The target is the flagellar FliJ protein from Streptococcus, and the binder is an antibody Fv. Binder residues carry the prefix HC or LC and are numbered sequentially along each chain; residues without a prefix belong to the target.

Target sequence: MIDQEIWKKRRQLEELEEDYYRSRKKIENEKEECDYRLNDLHRMLEGKHTVASHMLSQIEGDTSMLHYRLNQLATDFSQQMDLAYRKRLDQLETEEIKAKQKYSREYRELDEELTRILAKQRHIQDKRE

Starting binder, HC then LC: VH: QVQLQQSDAELVKPGASVKISCKASGYTSSRIRMHWAKQKPEQGLEWIGYINTYKGTTKYNEKFKGKATLTADKSSSTAYMQLNSLTSEDSAVYFCKRFYPTHWGQGTTLTVSS VL: DIQMTQSPASLSVSVGETVTITCRASENINKYLAWYQQKQGKSPQLLVYAASKLADGVPSRFSGSGSGTQYSLKINSLQSEDFGSYYCQHYDGNPRTFGGGTRLEIK

Predicted structure:
């Protein structure tokens, strides 16, 4: 009965540690995915800008205003992508802080419970002897 | 294209400190996670850590805690790595990098000699 | 820490041959793996990320594959410009570790 309680609490601590380890890994991997996604979006933008610029160069006459507007659109979109990237990274760092706080609290609660059970086991064992 | 320009090679004495810089340029210089790696001659690569150059938050390989300190100046798009208490084991080429699109800096050779 | 065991350490092959380089992780890394090529005196360059996705500008003769703990880089119809060192790196959490490298020499 007491031995089963000790085993159960130790198991709960192990599961908490494993869950926290997986949570940390997931957050780091999502940070990496943000880098991938931003790169893909910038590559797509660069490709579309290059094609559009080439098409403009095939038009006879003065196309300087069209090139100016194209460059402004590309700049505006690039800035929007960078802002979204920064917001997502900030969210992930906030999630990281919350995960650490949750882990620290739950670990303390379980460890205090285990300490109480171990003290009870010692008293019971002392009486039996 | 994003360029990562690192500071020049350093020749230093044991016990000294050095600060290596990595400046990002180009329209994607706002990408903010900067990694650092170490490579000794005829040996593999070791990941040192990264810095979020916007917020200054860091993650380190445990092997390099106390040895390396990562900082950044977001106004100049420059990341820095300081190496302390140098020994001959710290002689290596050090790279800054973004994981991708990959552009690694050109490398900074550090030679620690008595 | 996740250890990366890369093999072979060196390989000497002829132009036109097909080569395979392998990396084994000490635990499941869920396809969070990159391959780099480094030529003598140069910075490493990304070839593959996410185990199988070719980086921009990388020739299609390069391919990555694998899952779990076993990953491979394959080079079909080797060209003279492919010689150099190759490294895998996992990025499944921290620390991110590199394989020991493979030196590819063309005979």
């Amino acid at each position: 009965m007491i031995d089963q309680e000790i085993w159960k609490k130790r198991r709960q601590l192990e599961e908490l540690e494993e869950d926290y380890y997986r949570s940390r890994k997931k957050i780091e991997n999502e940070k990496e995915e943000c880098d991938y996604r931003l790169n893909d979006l910038h590559r797509m933008l660069e490709g579309k800008h290059t094609v559009a610029s080439h098409m403009l160069s095939q038009i006879e006459g003065d196309t300087s205003m069209l090139h100016y507007r194209l460059n402004q659109l590309a700049t505006d979109f690039s800035q929007q992508m960078d802002l979204a990237y920064r917001k997502r990274l900030d969210q992930l760092e906030t999630e990281e802080i919350k995960a650490k706080q949750k882990y620290s609290r739950e670990y303390r609660e379980l460890d205090e419970e285990l300490t109480r059970i171990l003290a009870k086991q010692r008293h019971i064992q002392d009486k039996r002897e | 294209q994003v360029q990562l320009q690192q500071s020049d090679a350093e020749l230093v004495k044991p016990g000294a400190s050095v600060k290596i810089s990595c400046k990002a340029s180009g329209y994607t210089s706002s990408r903010i996670r900067m990694h650092w790696a170490k490579q000794k001659p005829e040996q593999g690569l070791e990941w040192i850590g990264y810095i979020n150059t916007y917020k200054g938050t860091t993650k380190y390989n445990e092997k390099f805690k106390g040895k390396a300190t990562l900082t950044a100046d977001k106004s100049s798009s420059t990341a820095y790595m300081q190496l302390n208490s140098l020994t001959s084991e710290d002689s290596a080429v050090y790279f800054c990098k973004r994981f991708y699109p990959t552009h690694w800096g050109q490398g900074t050779t550090l030679t620690v000699s008595s | 820490d996740i250890q990366m065991t890369q093999s072979p350490a060196s390989l000497s092959v002829s132009v036109g041959e097909t080569v395979t380089i392998t990396c084994r992780a000490s635990e499941n890394i869920n396809k969070y793996l990159a391959w780099y090529q480094q030529k003598q005196g140069k910075s490493p360059q990304l070839l593959v990320y996410a185990a199988s996705k070719l980086a921009d500008g990388v020739p299609s003769r390069f391919s990555g594959s694998g899952s779990g703990t076993q990953y491979s880089l394959k080079i079909n119809s080797l060209q003279s410009e492919d010689f150099g060192s190759y490294y895998c790196q996992h990025y499944d959490g921290n620390p991110r570790t590199f394989g020991g490298g493979t030196r590819l020499e063309i005979k």

The structures and binding effects described here are all computed, and however plausible they look, none has been measured.

The first design carries the mutation LC N94D. N94 sits in CDR-L3, where it hydrogen-bonds to E28 and rests against it. The N94D variant is thought to leave this binder far less able to bind the target, so the starting binder stays the current lead. The model finds no binding arrangement it can trust, so there are no new contacts to read. A likely reason is charge: aspartate would place a negative group beside the negative E28.

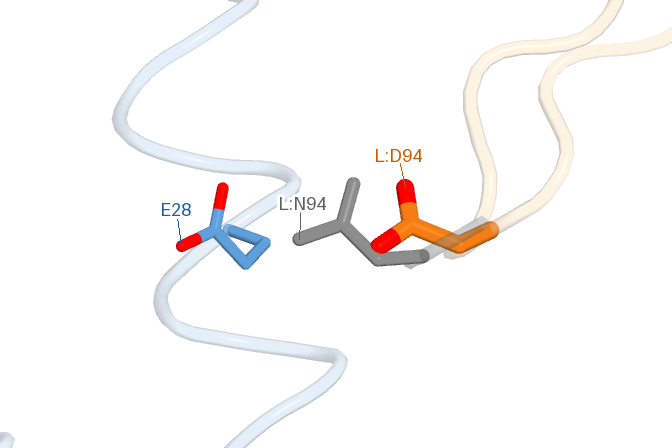
LC N94D in close-up, with the old side chain in gray, the new one in orange and the target's E28 in blue. Throughout, dashed lines are the polar contacts of just the one model drawn; the text follows the consensus of the predictions, so the two can differ.

The next design is LC D92E, also in CDR-L3. D92 forms a salt bridge with K25, lies against it, and hydrogen-bonds to N29. Think of D92E as a large predicted downgrade to binding; the current lead is unchanged. Again the model offers no reliable placement. Since glutamate keeps the negative charge, its extra length may be what this spot tolerates poorly, though no contacts are available to confirm that.

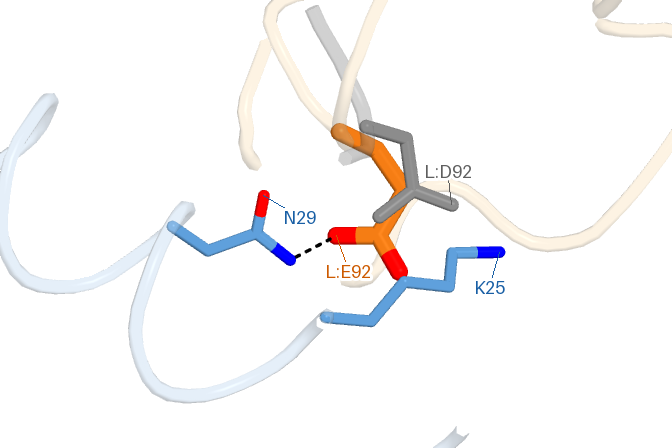
LC D92E in close-up, with the target's K25 and N29.

HC S30Q/LC Y49G changes both chains. S30, in CDR-H1, hydrogen-bonds to D82, while Y49, a light-chain framework residue, lies against Y36. In the model, S30Q/Y49G weakens binding to the target severely, and the current lead stays. No dependable pose emerges. Glycine has no ring to set against Y36, which may contribute, but the two mutations come together and their effects can't be separated.

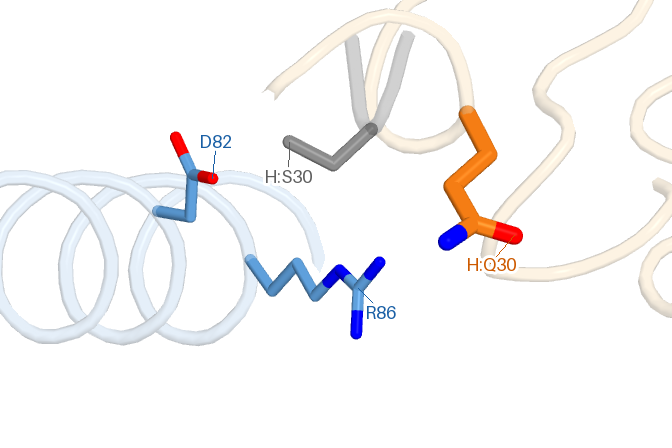
HC S30Q laid onto the earlier design's pose, with the target's D82 and R86.

HC R33H/LC Y32H also pairs the chains. R33, in CDR-H1, makes salt bridges with E32 and D35 and lies against K31 and L89. Y32, in CDR-L1, rests on N29. In the R33H/Y32H variant, recognition of the target is predicted to be far poorer than in the current lead, which is kept. The complex is not modelled with any confidence. Histidine is shorter than arginine and mostly uncharged at neutral pH, so it probably answers the acidic E32 and D35 less well, but the share owed to Y32H is unknown.

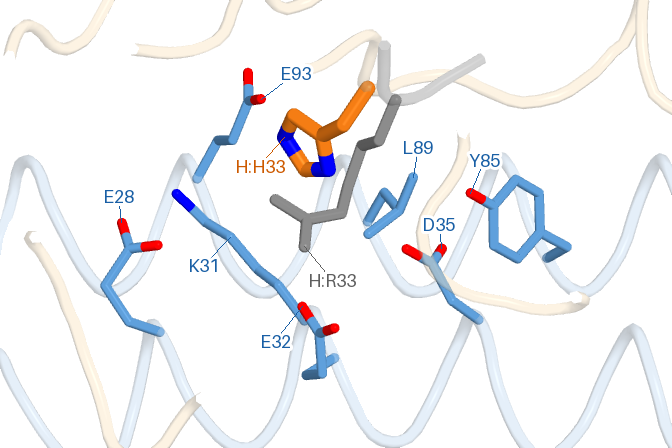
HC R33H laid onto the earlier design's pose, with the target's E28, K31, E32, D35, Y85, L89 and E93.

LC Y32R returns to CDR-L1 alone, replacing the tyrosine that rests on N29. Predicted binding of the target by this binder after Y32R improved, and the design becomes the current lead. R32 keeps the contact with N29 and adds salt bridges with E32 and E33. The pose shifts too: HC R31 gives up L38 and N39 for a salt bridge with D82, HC S30 loses its hydrogen bond to D82, and HC R33 gains a salt bridge with E28 and contact with E32. The positive charge of R32 plausibly suits this acidic stretch of helix.

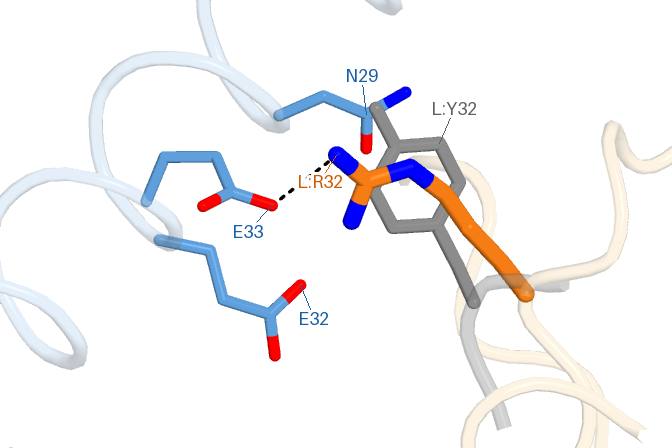
LC Y32R in close-up, with the target's N29, E32 and E33.

HC Y54W/LC N94V builds on that. Y54, in CDR-H2, lies against Y85 and R86 and hydrogen-bonds to R86; N94 still has its hydrogen bond and contact with E28. The Y54W/N94V variant is thought to leave this binder better able to bind the target, and it becomes the current lead. W54 now sits against R86 and L89, while V94 keeps contact with E28 without the hydrogen bond. Elsewhere, HC R33 hydrogen-bonds to the backbone of K31, HC Y50 to K31 and HC N52 to E93, while HC R31 loses D82. Tryptophan's larger aromatic surface may help, but the pair doesn't show which mutation matters.

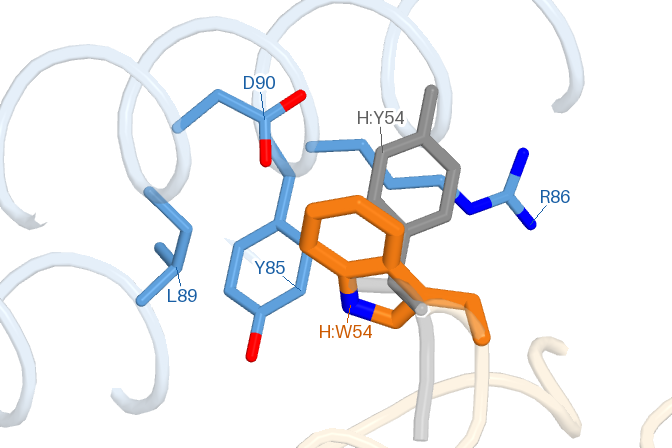
HC Y54W, with the old binder laid onto the new pose and the target's Y85, R86, L89 and D90.

HC R33F/HC Y50H alters two heavy-chain residues. R33 now has salt bridges with E28, E32 and D35, besides its contacts with K31; Y50, in CDR-H2, hydrogen-bonds to E28 and K31 and lies against E28. Think of R33F/Y50H as a large downgrade to binding, as far as the model can tell. The current lead stands. No credible pose is returned. Phenylalanine can't pair with the three acids R33 reaches, a probable cost, though Y50H may add its own.

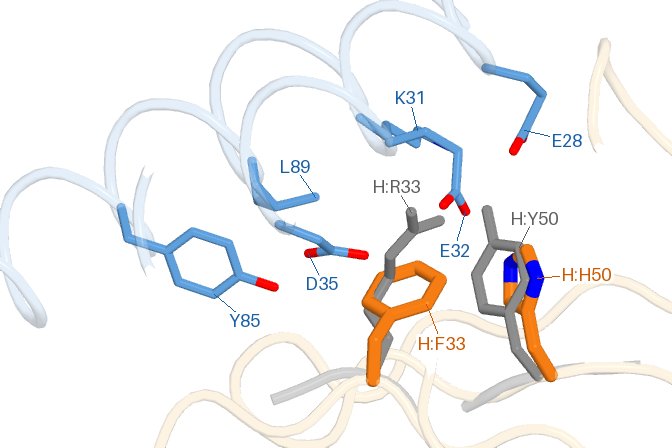
HC R33F and HC Y50H laid onto the earlier design's pose, with the target's E28, K31, E32, D35, Y85 and L89.

LC D92S revisits the residue that holds K25 by a salt bridge and N29 by a hydrogen bond. D92S is predicted to weaken binding to the target, so the current lead is kept. S92 has only marginal contact with K25 and N29. HC W54 gains a hydrogen bond to D90, and the backbone of LC N28 gains one to K25, but these seem not to compensate. The likeliest loss is the negative charge facing K25.

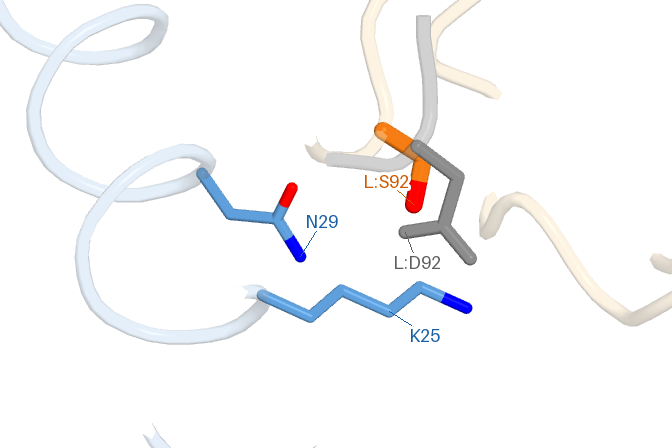
LC D92S in close-up, with the target's K25 and N29.

HC K55H is in CDR-H2, where K55 forms salt bridges with D90 and E93. In the K55H variant, recognition of the target is predicted to be about equal to that of the current lead, and the mutation is not carried forward. The pose shifts, and H55 turns to Y85 and L89, with a hydrogen bond to Y85. HC T28 gains hydrogen bonds to N39, while HC Y50 loses K31 and HC N52 loses E93. These gains and losses may roughly cancel.

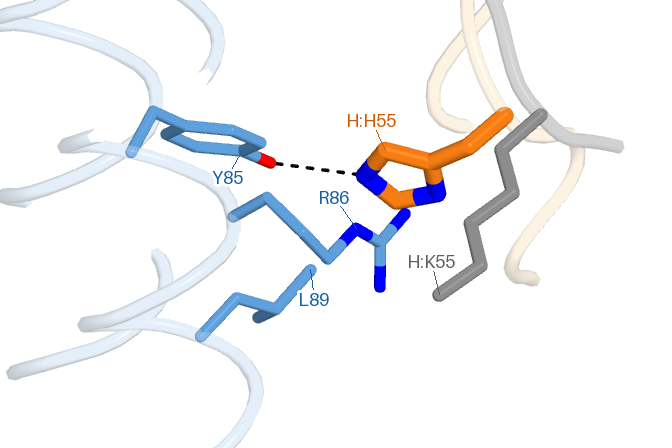
HC K55H, with the old binder laid onto the new pose and the target's Y85, R86 and L89.

HC W54R replaces the tryptophan that lies against R86 and L89. Predicted binding of the target by this binder after W54R deteriorated, and the current lead remains. R54 finds a salt bridge with D82, but HC K55 now sits near the like-charged R86, and the hydrogen bonds from HC Y50 to K31 and HC N52 to E93 disappear. Losing the broad aromatic surface probably costs more than the new salt bridge returns.

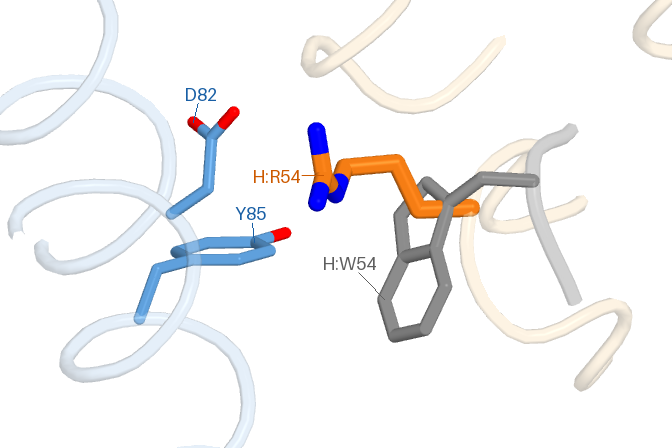
HC W54R, with the old binder laid onto the new pose and the target's D82 and Y85.

HC Y100I is in CDR-H3, where Y100 lies against D35, Y36 and N39. The Y100I variant is thought to leave this binder about as able to bind the target, and it is not carried forward. I100 covers the same three residues and also touches E32, while HC Y27 picks up E46. Isoleucine's bulk seems enough to maintain this contact without an aromatic ring.

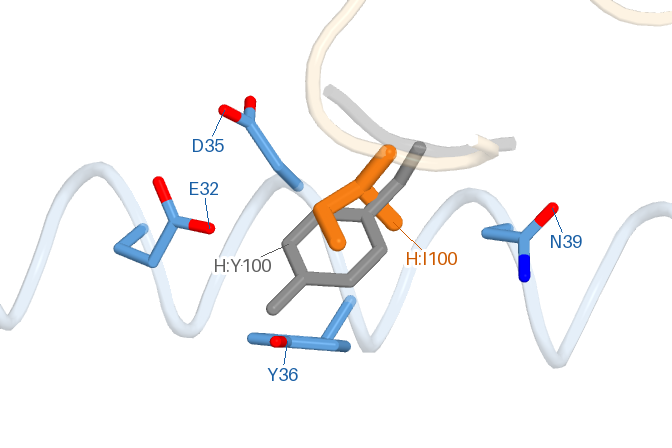
HC Y100I in close-up, with the target's E32, D35, Y36 and N39.

HC K55S returns to the lysine bridging D90 and E93. Think of K55S as a predicted upgrade to binding; it becomes the current lead. S55 keeps only a hydrogen bond to E93, and HC R33 loses its hydrogen bond to the backbone of K31. The contacts don't explain the gain, since on paper the interface gives up two salt bridges.

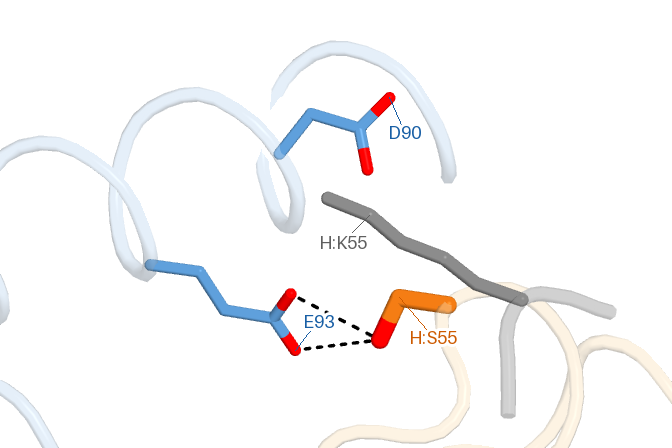
HC K55S in close-up, with the target's D90 and E93.

HC K59G is also in CDR-H2. K59 forms salt bridges with E28 and E96, despite lying near the like-charged K31. K59G is predicted to weaken binding to the target, and the current lead stays. G59 has no lasting contact with the target. The pose shifts, and HC N52 trades E93 for D35 while HC Y50 loses K31. Removing a positive charge that answers two acids is the simplest explanation.

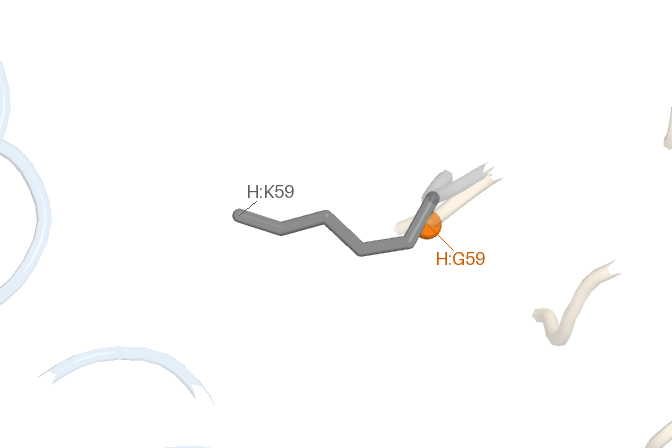
HC K59G, with the old binder laid onto the new pose and no target residue close enough to be drawn.

LC R32N changes the arginine that rests on N29 and forms a salt bridge with E32. In the R32N variant, recognition of the target is predicted to be far poorer than in the current lead, which is kept. N32 still touches N29 but has no salt bridge. HC W54 gains contacts with Y85, L89 and D90, yet HC R33 loses E28, HC S55 loses E93 and HC Y100 loses E32. Asparagine's lack of charge is the likely problem.

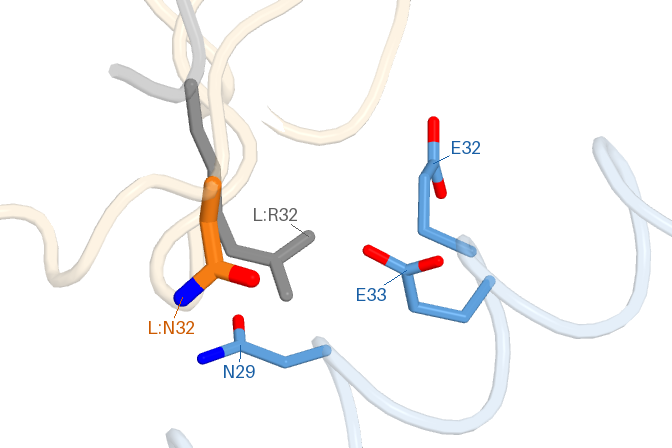
LC R32N in close-up, with the target's N29, E32 and E33.

The best design overall is therefore the one carrying LC Y32R, HC Y54W, LC N94V and HC K55S, predicted to bind far better than the starting binder.

Final binder, HC then LC: VH: QVQLQQSDAELVKPGASVKISCKASGYTSSRIRMHWAKQKPEQGLEWIGYINTWSGTTKYNEKFKGKATLTADKSSSTAYMQLNSLTSEDSAVYFCKRFYPTHWGQGTTLTVSS VL: DIQMTQSPASLSVSVGETVTITCRASENINKRLAWYQQKQGKSPQLLVYAASKLADGVPSRFSGSGSGTQYSLKINSLQSEDFGSYYCQHYDGVPRTFGGGTRLEIK

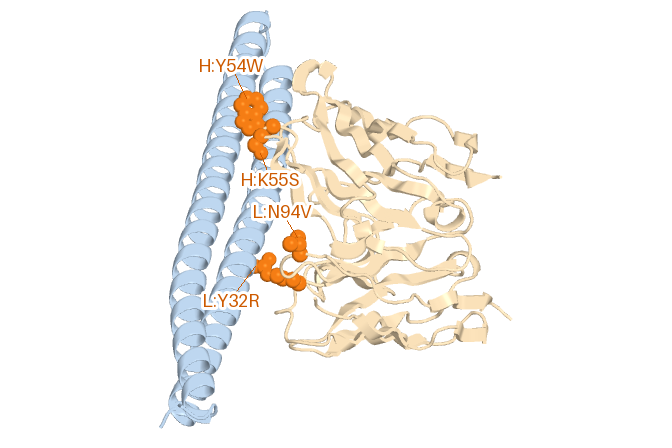
The whole final complex, with the target in pale blue, the binder in pale orange and the side chains that differ from the start as orange spheres.

This target presents a helical surface rich in acids, and the predictions favor meeting it with well-placed positive charge. LC 32 wants arginine, facing E32; asparagine does much worse there. HC 59 favors lysine, near E28 and E96. HC 33 probably wants arginine too, although histidine and phenylalanine were each tried only alongside a second mutation. Positive charge is not welcome everywhere, however: at HC 54, beside R86, tryptophan is favored over arginine, and at HC 55 serine is favored over lysine, for reasons the contacts leave open.

On the light chain, LC 92 wants a negative side chain of aspartate's size to hold K25, as both serine and the longer glutamate do worse. LC 94, against E28, should not be acidic; valine is accepted, though its own contribution is hidden by the accompanying Y54W. HC 100 needs bulk against D35, Y36 and N39, which tyrosine and isoleucine supply about equally well. The main things to avoid are acids facing E28, and uncharged replacements where a charged side chain already pairs with the target at LC 32, LC 92 or HC 59.